# Varying an antibody Fv against a bacterial DUF4286 family protein

The target is a bacterial DUF4286 family protein: MSSQTVIWTVGINCQTEDEDKFNAWYDDVHVPMLLQGNFVKKVTRFKLAEETYHVGTVTQACPTYLTIYEFDNQARFEAWMNSPARIEAGEDKTKTWGDKVYDVQWATRYNLTNTWNG

The starting Fv has heavy (HC) and light (LC) chains, each numbered sequentially: VH: EVQLVESGGGLVQPGRSLRLSCTASGFNLGNRYIDWVRQAPGKGLEWVAEIRNRGHKYHTEYAESVKGRFTISRDDSKSIVYLQMNSLRTEDTALYYCTRLVFTYDSFGTEQMKFVWGKGTTVTVSS VL: DIQMTQSPSSVSASVGDRVTITCRASQSIGSALNWYQQKPGKAPKLLIYKASNLVSGVPSRFSGSGSGTDFTLTISSLQPEDFASYFCQQMYSTRWTFGGGTKVEME

Structure prediction before any mutation:
């Protein structure tokens, strides 16, 4: 049984004309719904600041938005994946946006290996 | 099992009022949208009203044909959504359904979407 | 509101026929279009969502295509249980609107 911190990272692109509405909904509705049930420890969202230099063959552009979901361990993450909270948030997403919504570029889980404090 | 049951339909005269109920079971109503959709005899489907979930502060929307006359509301503790219909007109005659979106993930992680509908309750507005 | 124009209003067909039903939106709705089947006395049954995604348990003879304003439901080989009415519905807006319906009848 893993007791190590797990993050779930989601990279998202959004259409420019819907961007303000998308961000308001994401911040005010989507994340609060996903947090219900106390499975997720912390959620942090980031916007791509500027284009970075890519080295080598680039097959996929960096997504505009990155959301990081932090869980205390793998068991919490797995319980969340099919939880009422996540299902309800998915229903709200579909009801709110249909398919005019944003494009998820990737969703990936990482396990914590080490932490250094500055 | 997710179920919706409509009730409260009947025969009423124009200008009168009627309240429909949509009783939900098998799920937590508080985080869900509920929509009312009606179907006049021999006609197509017409969306009537929607009440949003808690995250949207229970915002309501109405079709223009009923705005100002109908009010949708909810009591999450009883798992009921209401449609208060005032100033009824003959053109409001229809079978009234409540419905909600159902969303799941299959074993491959693929999104599955469908709707749950009740059996409907009939409203007849005539002199 | 977004108007949905569905055609034809009815079609007479035989078992085994290919049936095509079209739906046009008054503005672009992306792929936010659903198709429903409705039999007399029954509530609508969702067949296809987001224009082309087949609902689990719906036979593969049903398919949907299109985006923007023009959408098509196809039944590749009509079966006896497919005689019913079919409706499109946009979910682009929370203010849903439905097509007028297409009744598929036995010839």
């Amino acid at each position: 049984m893993s007791s190590q911190t797990v993050i779930w990272t989601v990279g998202i692109n959004c259409q420019t004309e819907d961007e303000d509405k998308f961000n308001a909904w994401y911040d005010d509705v989507h994340v609060p719904m996903l947090l219900q049930g106390n499975f997720v420890k912390k959620v942090t969202r980031f916007k791509l600041a500027e284009e970075t230099y890519h080295v080598g063959t680039v097959t996929q552009a960096c997504p505009t938005y990155l959301t990081i979901y932090e869980f205390d361990n793998q068991a919490r993450f797995e319980a969340w994946m099919n939880s009422p909270a996540r299902i309800e948030a998915g229903e709200d997403k579909t009801k709110t946006w249909g398919d005019k919504v944003y494009d998820v570029q990737w969703a990936t889980r990482y396990n914590l290996t080490n932490t250094w404090n500055g | 099992e997710v179920q919706l049951v409509e009730s409260g339909g009947g025969l009423v005269q124009p200008g009168r009022s009627l309240r429909l109920s949509c009783t939900a079971s098998g799920f937590n109503l508080g985080n869900r949208y509920i929509d009312w959709v009606r179907q006049a005899p021999g006609k197509g489907l017409e969306w009537v009203a929607e009440i949003r979930n808690r995250g949207h502060k229970y915002h309501t929307e109405y079709a223009e044909s009923v705005k100002g006359r109908f009010t949708i509301s909810r009591d999450d503790s009883k798992s009921i959504v209401y449609l208060q219909m005032n100033s009824l007109r003959t053109e409001d005659t229809a079978l009234y359904y409540c419905t909600r979106l159902v969303f799941t993930y299959d074993s491959f992680g693929t999104e599955q979407m469908k709707f749950v509908w009740g059996k409907g309750t009939t409203v007849t507005v005539s002199s | 509101d977004i108007q949905m124009t569905q055609s034809p209003s009815s079609v007479s067909a035989s078992v085994g026929d290919r049936v095509t039903i079209t739906c046009r939106a008054s503005q672009s709705i992306g792929s936010a279009l659903n198709w429903y089947q409705q039999k007399p006395g029954k509530a609508p049954k969702l067949l296809i969502y987001k224009a082309s995604n087949l609902v689990s348990g719906v036979p593969s003879r049903f398919s949907g295509s299109g985006s923007g304003t023009d959408f098509t439901l196809t039944i590749s080989s009509l079966q006896p249980e497919d005689f019913a009415s079919y409706f499109c519905q946009q979910m682009y807006s929370t203010r849903w609107t439905f097509g007028g319906g297409t009744k598929v009848e036995m010839e």

All structures and binding changes described here are computed predictions, not laboratory measurements.

## CDR-H3 and CDR-H1 at the target's acidic helix

The first design carries HC R100H in CDR-H3, where the arginine forms a salt bridge with target Glu91. Its predicted binding is probably indistinguishable from that of the parent sequence, meaning the best design so far. HC His100 hydrogen-bonds to the same glutamate, which suggests that a polar partner can stand in for a fully charged one. The arginine stays.

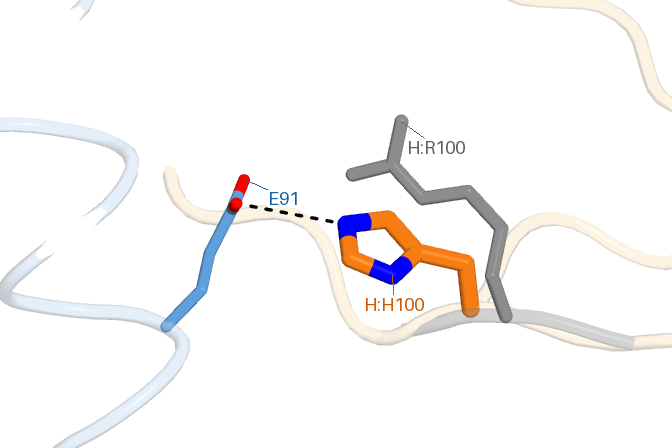
HC R100H beside target Glu91, with the old side chain in gray, the new one in orange and the target in blue. Here and below, any dashes link polar atoms that lie close in one sampled model; the text counts only contacts that most of the models share.

HC L101Y changes the neighboring leucine, which lies against target Glu91 and Thr94. Compared with the parent sequence, this design shows a large loss of predicted affinity and is dropped. No reliable bound structure emerges. A plausible explanation is that the long, rigid tyrosine does not fit the space leucine occupies against the helix.

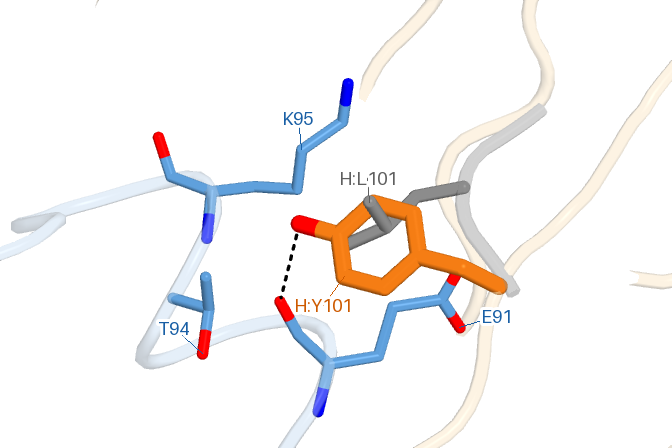
HC L101Y with target Glu91, Thr94 and Lys95.

In CDR-H1, HC N31L replaces an asparagine that contacts target Met33 and Glu88 and hydrogen-bonds to Gln36 and Glu88. The mutation seems to hurt modelled binding and is not kept. The binder's placement becomes uncertain, but leucine, though similar in size, has no side-chain amide, so lost hydrogen bonding is a likely cause.

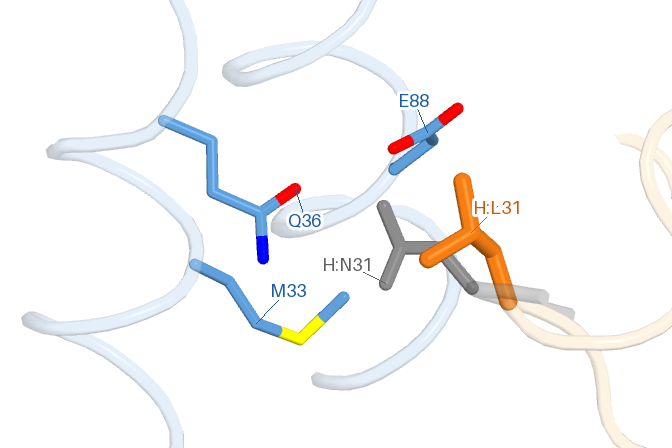
HC N31L with target Met33, Gln36 and Glu88.

HC Y33F removes the hydroxyl from a CDR-H1 tyrosine that rests against target Lys95 and hydrogen-bonds to Thr96. Against the parent sequence, this variant wins on predicted affinity and is carried forward. HC Phe33 keeps the lysine contact, while the bond to target Thr96 disappears, as does a backbone hydrogen bond between LC Ser31 and target Asp99. These losses do not explain the gain, although the hydroxyl may have cost more to strip of water than its bond repaid.

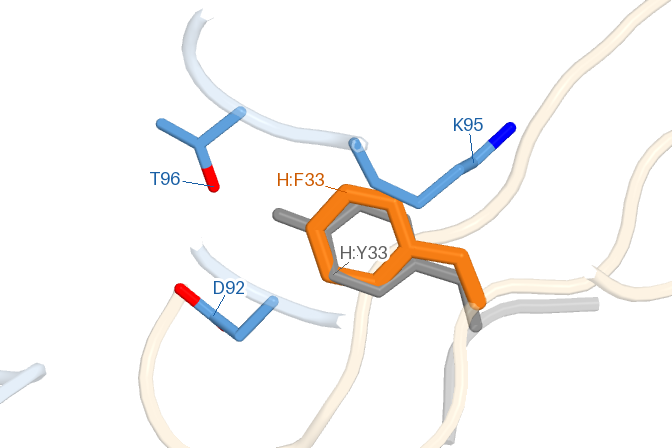
HC Y33F with target Asp92, Lys95 and Thr96.

HC R32Y + F103R alters both loops. HC Arg32 lies against target Glu88 and forms salt bridges with Glu88 and Glu91, while HC Phe103 covers target Gly90 and Glu91 and makes a backbone hydrogen bond to the latter. The prediction flags this pair as probably much looser than the parent sequence, which stands. The complex cannot be modelled with confidence. Either a bulky ring at position 32 or a charge at nonpolar position 103 could be responsible.

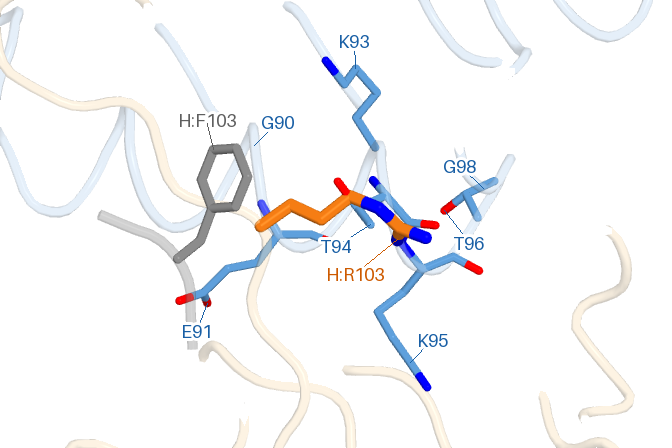
HC F103R, with the variant laid onto the earlier design's pose, near target residues including Gly90, Glu91, Lys93 and Thr94.

HC R32H changes only the arginine that pairs with target Glu88 and Glu91. Relative to the parent sequence, the binder shows a gain in computed affinity, and the mutation is adopted. HC His32 gives up the salt bridges but still touches target Glu88 and hydrogen-bonds to it. A compact, less flexible polar group may suit this spot better than a long cation, even on an acidic surface.

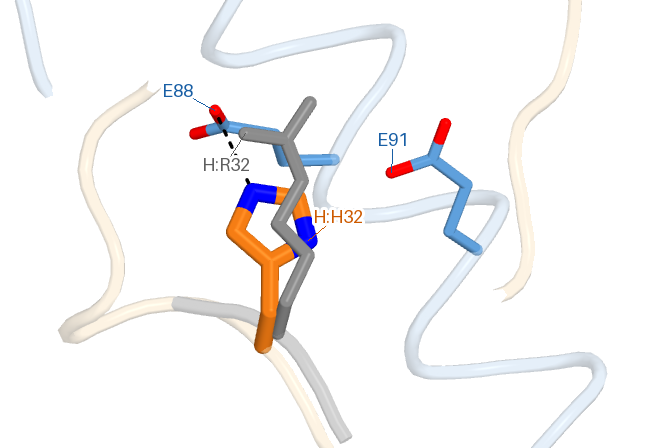
HC R32H with target Glu88 and Glu91.

## Around target Asp99 and Glu91

LC A32G removes a methyl group in CDR-L1, at a residue whose backbone hydrogen-bonds to Asp99 in a target loop. The change seems neutral for predicted binding, and alanine is retained. Glycine makes the same bond, as is reasonable for an interaction that needs no side chain.

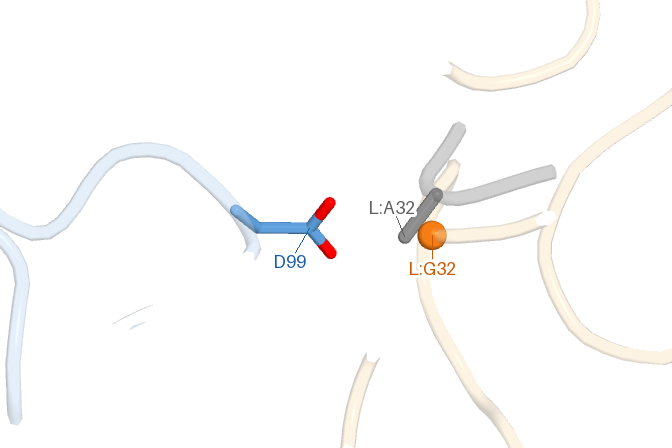
LC A32G with target Asp99.

HC V102H replaces a CDR-H3 valine that only grazes target Glu91. The variant ties with the parent sequence on modelled affinity and is not taken up. Histidine makes equally slight contact, so this side chain probably contributes little to the interface.

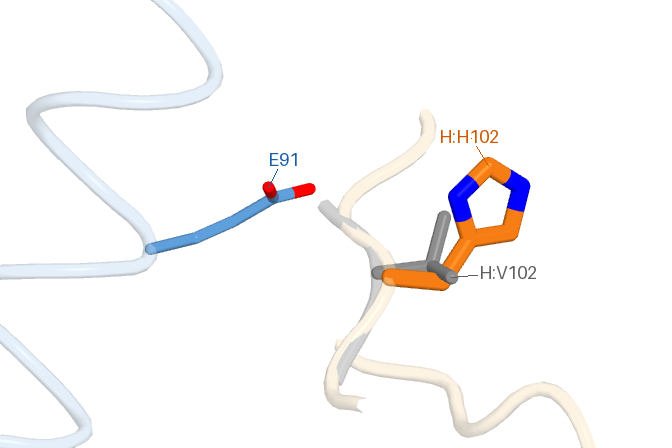
HC V102H with target Glu91.

HC R100Q + L101I changes the arginine bridging to target Glu91 and the leucine that now touches target Glu91, Thr94 and Lys95. The design is flagged as likely to bind far more loosely in the model, and both original residues stay. HC Gln100 finds no lasting partner, and HC Ile101 keeps target Glu91 and Lys95 but loses Thr94. The missing polar link, the poorer fit of a β-branched side chain, or both may account for the drop.

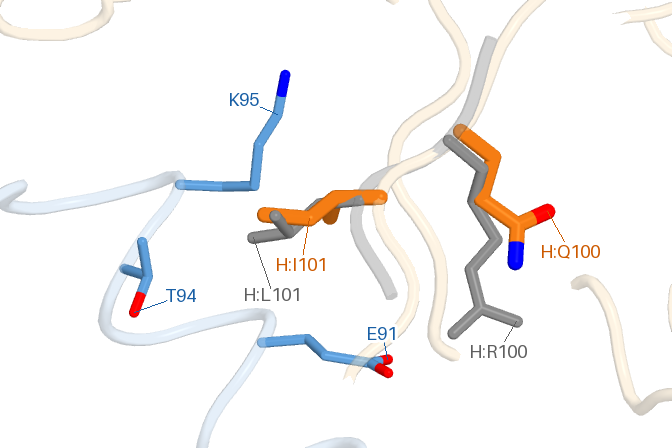
HC R100Q + L101I with target Glu91, Thr94 and Lys95.

## CDR-H2 and the target helices

HC H56W enlarges a CDR-H2 histidine that contacts target Val29 and Thr96 and hydrogen-bonds to Asp92 and Thr96. In comparison with the parent sequence, the binder shows a large loss of predicted affinity and is set aside. Tryptophan preserves those interactions and also reaches target Trp25, but HC His32 loses its hydrogen bond to target Glu88. The local contacts do not explain so large a loss; accommodating the bigger ring may disturb the fit elsewhere.

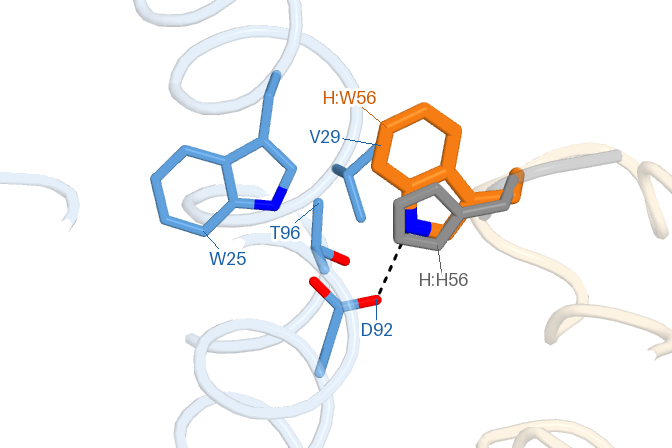
HC H56W with target Trp25, Val29, Asp92 and Thr96.

HC H56Y puts a different ring in place of the same histidine, next to target Val29, Asp92 and Thr96. This mutation appears to hurt computed binding severely, so histidine remains. No dependable binding arrangement is found. Together with the tryptophan result, this suggests a site matched to the small size and hydrogen-bonding geometry of imidazole.

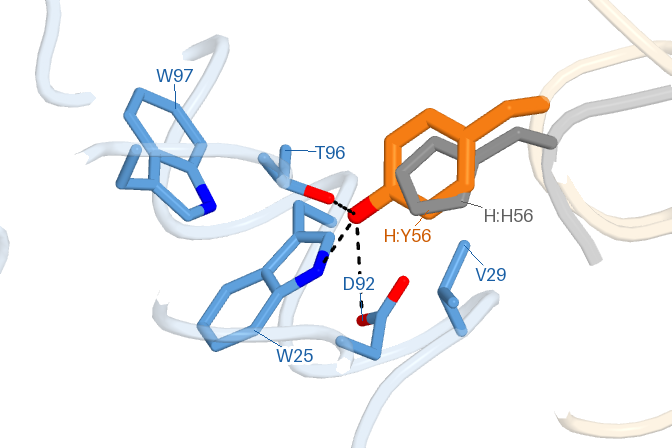
HC H56Y with target Trp25, Val29, Asp92, Thr96 and Trp97.

HC E50P replaces the CDR-H2 glutamate that forms a salt bridge with target Lys95. Against the parent sequence, the variant loses heavily on predicted affinity and is discarded. Its contacts cannot be assigned reliably. Proline removes both the negative charge and a backbone NH, so it may leave the lysine less well paired while also distorting the base of the loop.

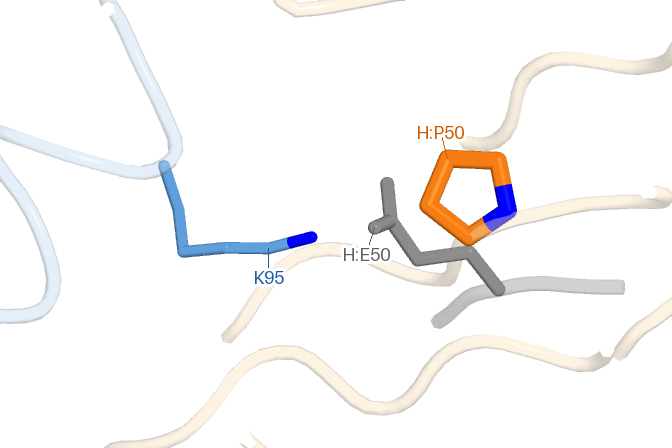
HC E50P with target Lys95.

HC G55F + F103L combines mutations in CDR-H2 and CDR-H3. HC Gly55 scarcely reaches target Val29, whereas HC Phe103 lies on target Gly90, Glu91 and Thr94, with its backbone bonded to Glu91. The prediction marks this design as probably tighter, and it becomes the parent sequence.

HC Phe55 spreads over target Val29, Pro32, Met33 and Gln36. Nearby, HC Arg54 gains a hydrogen bond to target Gln36, and HC Asn31 loses contact with target Met33. HC Leu103 retains the backbone bond and the contacts with target Gly90 and Glu91, though not Thr94. Burial of a largely hydrophobic patch by the new ring is a plausible source of the gain, but neither mutation is tested alone.

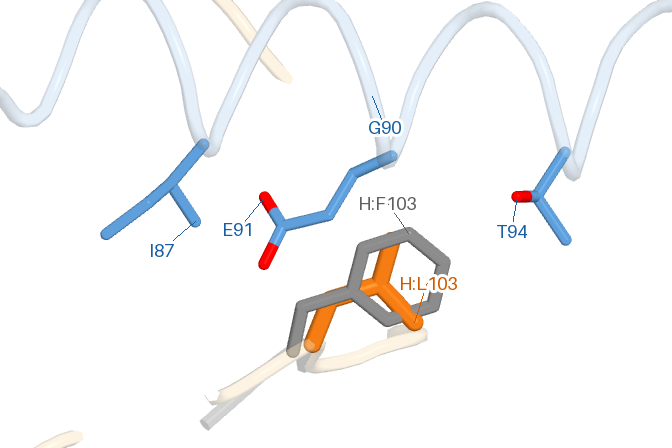
HC F103L with target Ile87, Gly90, Glu91 and Thr94.

## The outer contacts of CDR-H3 and CDR-L1

HC Y105F + M113D changes a CDR-H3 tyrosine resting on target Ile87 and a methionine that just brushes target Thr94. Compared with the parent sequence, the binder shows a steep fall in modelled affinity, and the pair is rejected. Neither new residue holds a steady contact, and the binder shifts. HC Leu101 trades its packing against target Glu91, Thr94 and Lys95 for a backbone hydrogen bond to Lys95, while HC Val102 meets target Glu91 and HC Asn31 regains target Met33. The new charge or the missing hydroxyl may reshape CDR-H3, but their effects cannot be separated.

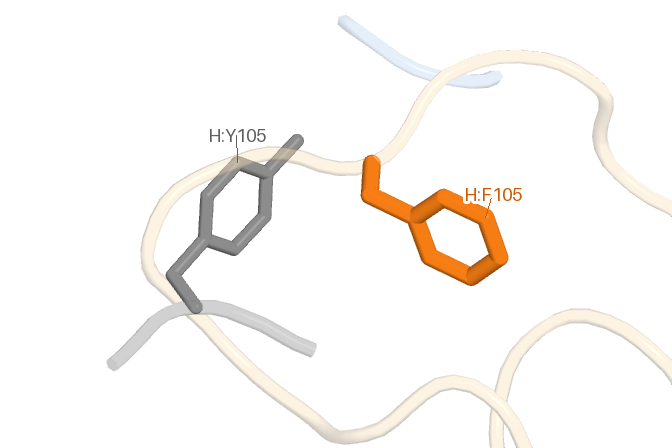
HC Y105F, with the old binder laid onto the new pose and no target residue close enough to be drawn.

LC S31L replaces a CDR-L1 serine that, in the current parent sequence, makes a backbone hydrogen bond to target Asp99. The mutation looks neutral for predicted binding and is not retained. Leucine makes only glancing contact with the aspartate, suggesting that the bond adds little.

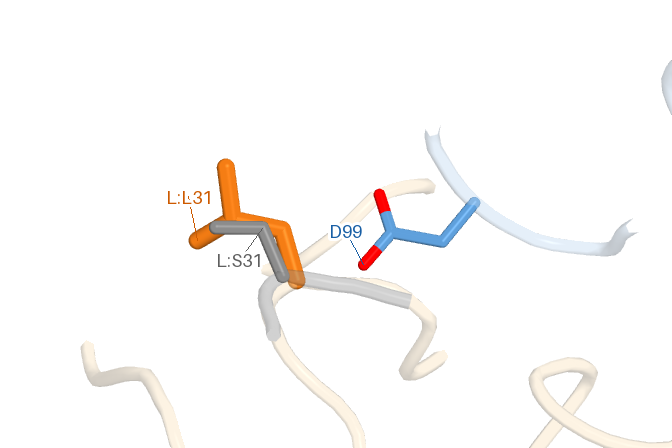
LC S31L with target Asp99.

HC Y105W enlarges the aromatic side chain lying on target Ile87. This variant draws level with the parent sequence on computed affinity, and tyrosine stays. Tryptophan rests on the same isoleucine without adding a partner, so its extra surface apparently goes unused.

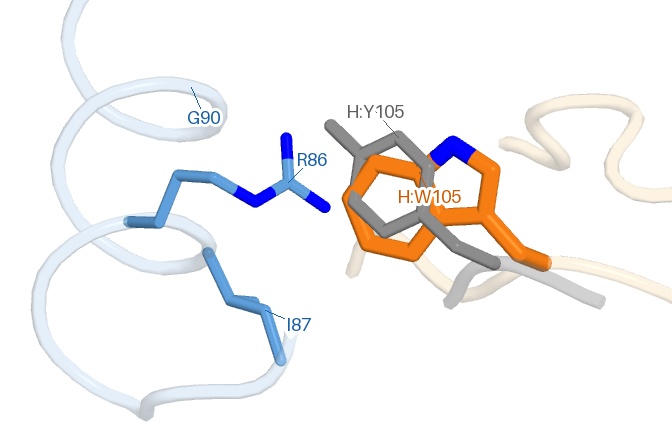
HC Y105W with target Arg86, Ile87 and Gly90.

LC G30E adds an acidic side chain to CDR-L1, where glycine has only marginal contact with target Asp99. Predicted binding is probably no different from that of the parent sequence, which is kept. LC Glu30 lies against target Lys100 and forms a salt bridge with it, and LC Lys50 gains contact with target Asp99. The cost of desolvating and ordering these flexible charges may cancel their attraction.

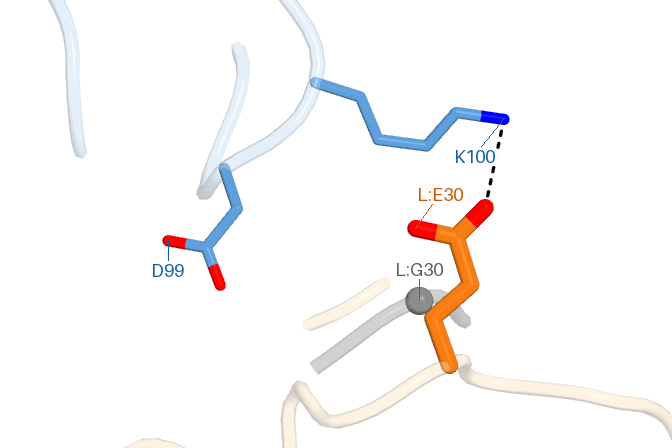
LC G30E with target Asp99 and Lys100.

## The whole interface

The best design carries HC R32H + Y33F + G55F + F103L with an unchanged LC. It is predicted to bind far better than the starting Fv, and its interface is modelled with confidence.

Its sequence is: VH: EVQLVESGGGLVQPGRSLRLSCTASGFNLGNHFIDWVRQAPGKGLEWVAEIRNRFHKYHTEYAESVKGRFTISRDDSKSIVYLQMNSLRTEDTALYYCTRLVLTYDSFGTEQMKFVWGKGTTVTVSS VL: DIQMTQSPSSVSASVGDRVTITCRASQSIGSALNWYQQKPGKAPKLLIYKASNLVSGVPSRFSGSGSGTDFTLTISSLQPEDFASYFCQQMYSTRWTFGGGTKVEME

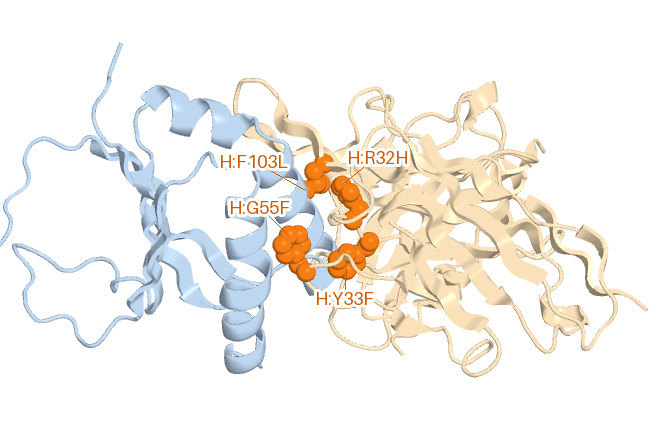
The final complex, with the target in pale blue, the binder in pale orange and the side chains that differ from the start as orange spheres.

The predictions favor a binder whose heavy chain complements the target helix running through Glu88 to Thr96. Target Lys95 is met by acidic HC Asp35 and Glu50 and by the rings of HC Phe33 and LC Trp96, with phenylalanine preferred to tyrosine at HC position 33. The target's acids take polar partners: HC Asn31 and His32 for Glu88, HC Asn53 and His56 for Asp92, and arginine or histidine at HC position 100 for Glu91.

Nonpolar packing completes the favored arrangement. HC Leu101 lies against the helix, and tyrosine or tryptophan at HC position 105 covers target Ile87. HC Phe55, favored in combination with HC Leu103, covers the target's Val29, Pro32 and Met33 patch.

The predictions argue against larger rings at HC position 56, tyrosine at 101, leucine at 31 and proline at 50. They also disfavor the HC pairs R32Y + F103R, R100Q + L101I and Y105F + M113D. The mutations tried at HC position 102 and LC positions 30 to 32 leave expected affinity about the same, even when they add a salt bridge.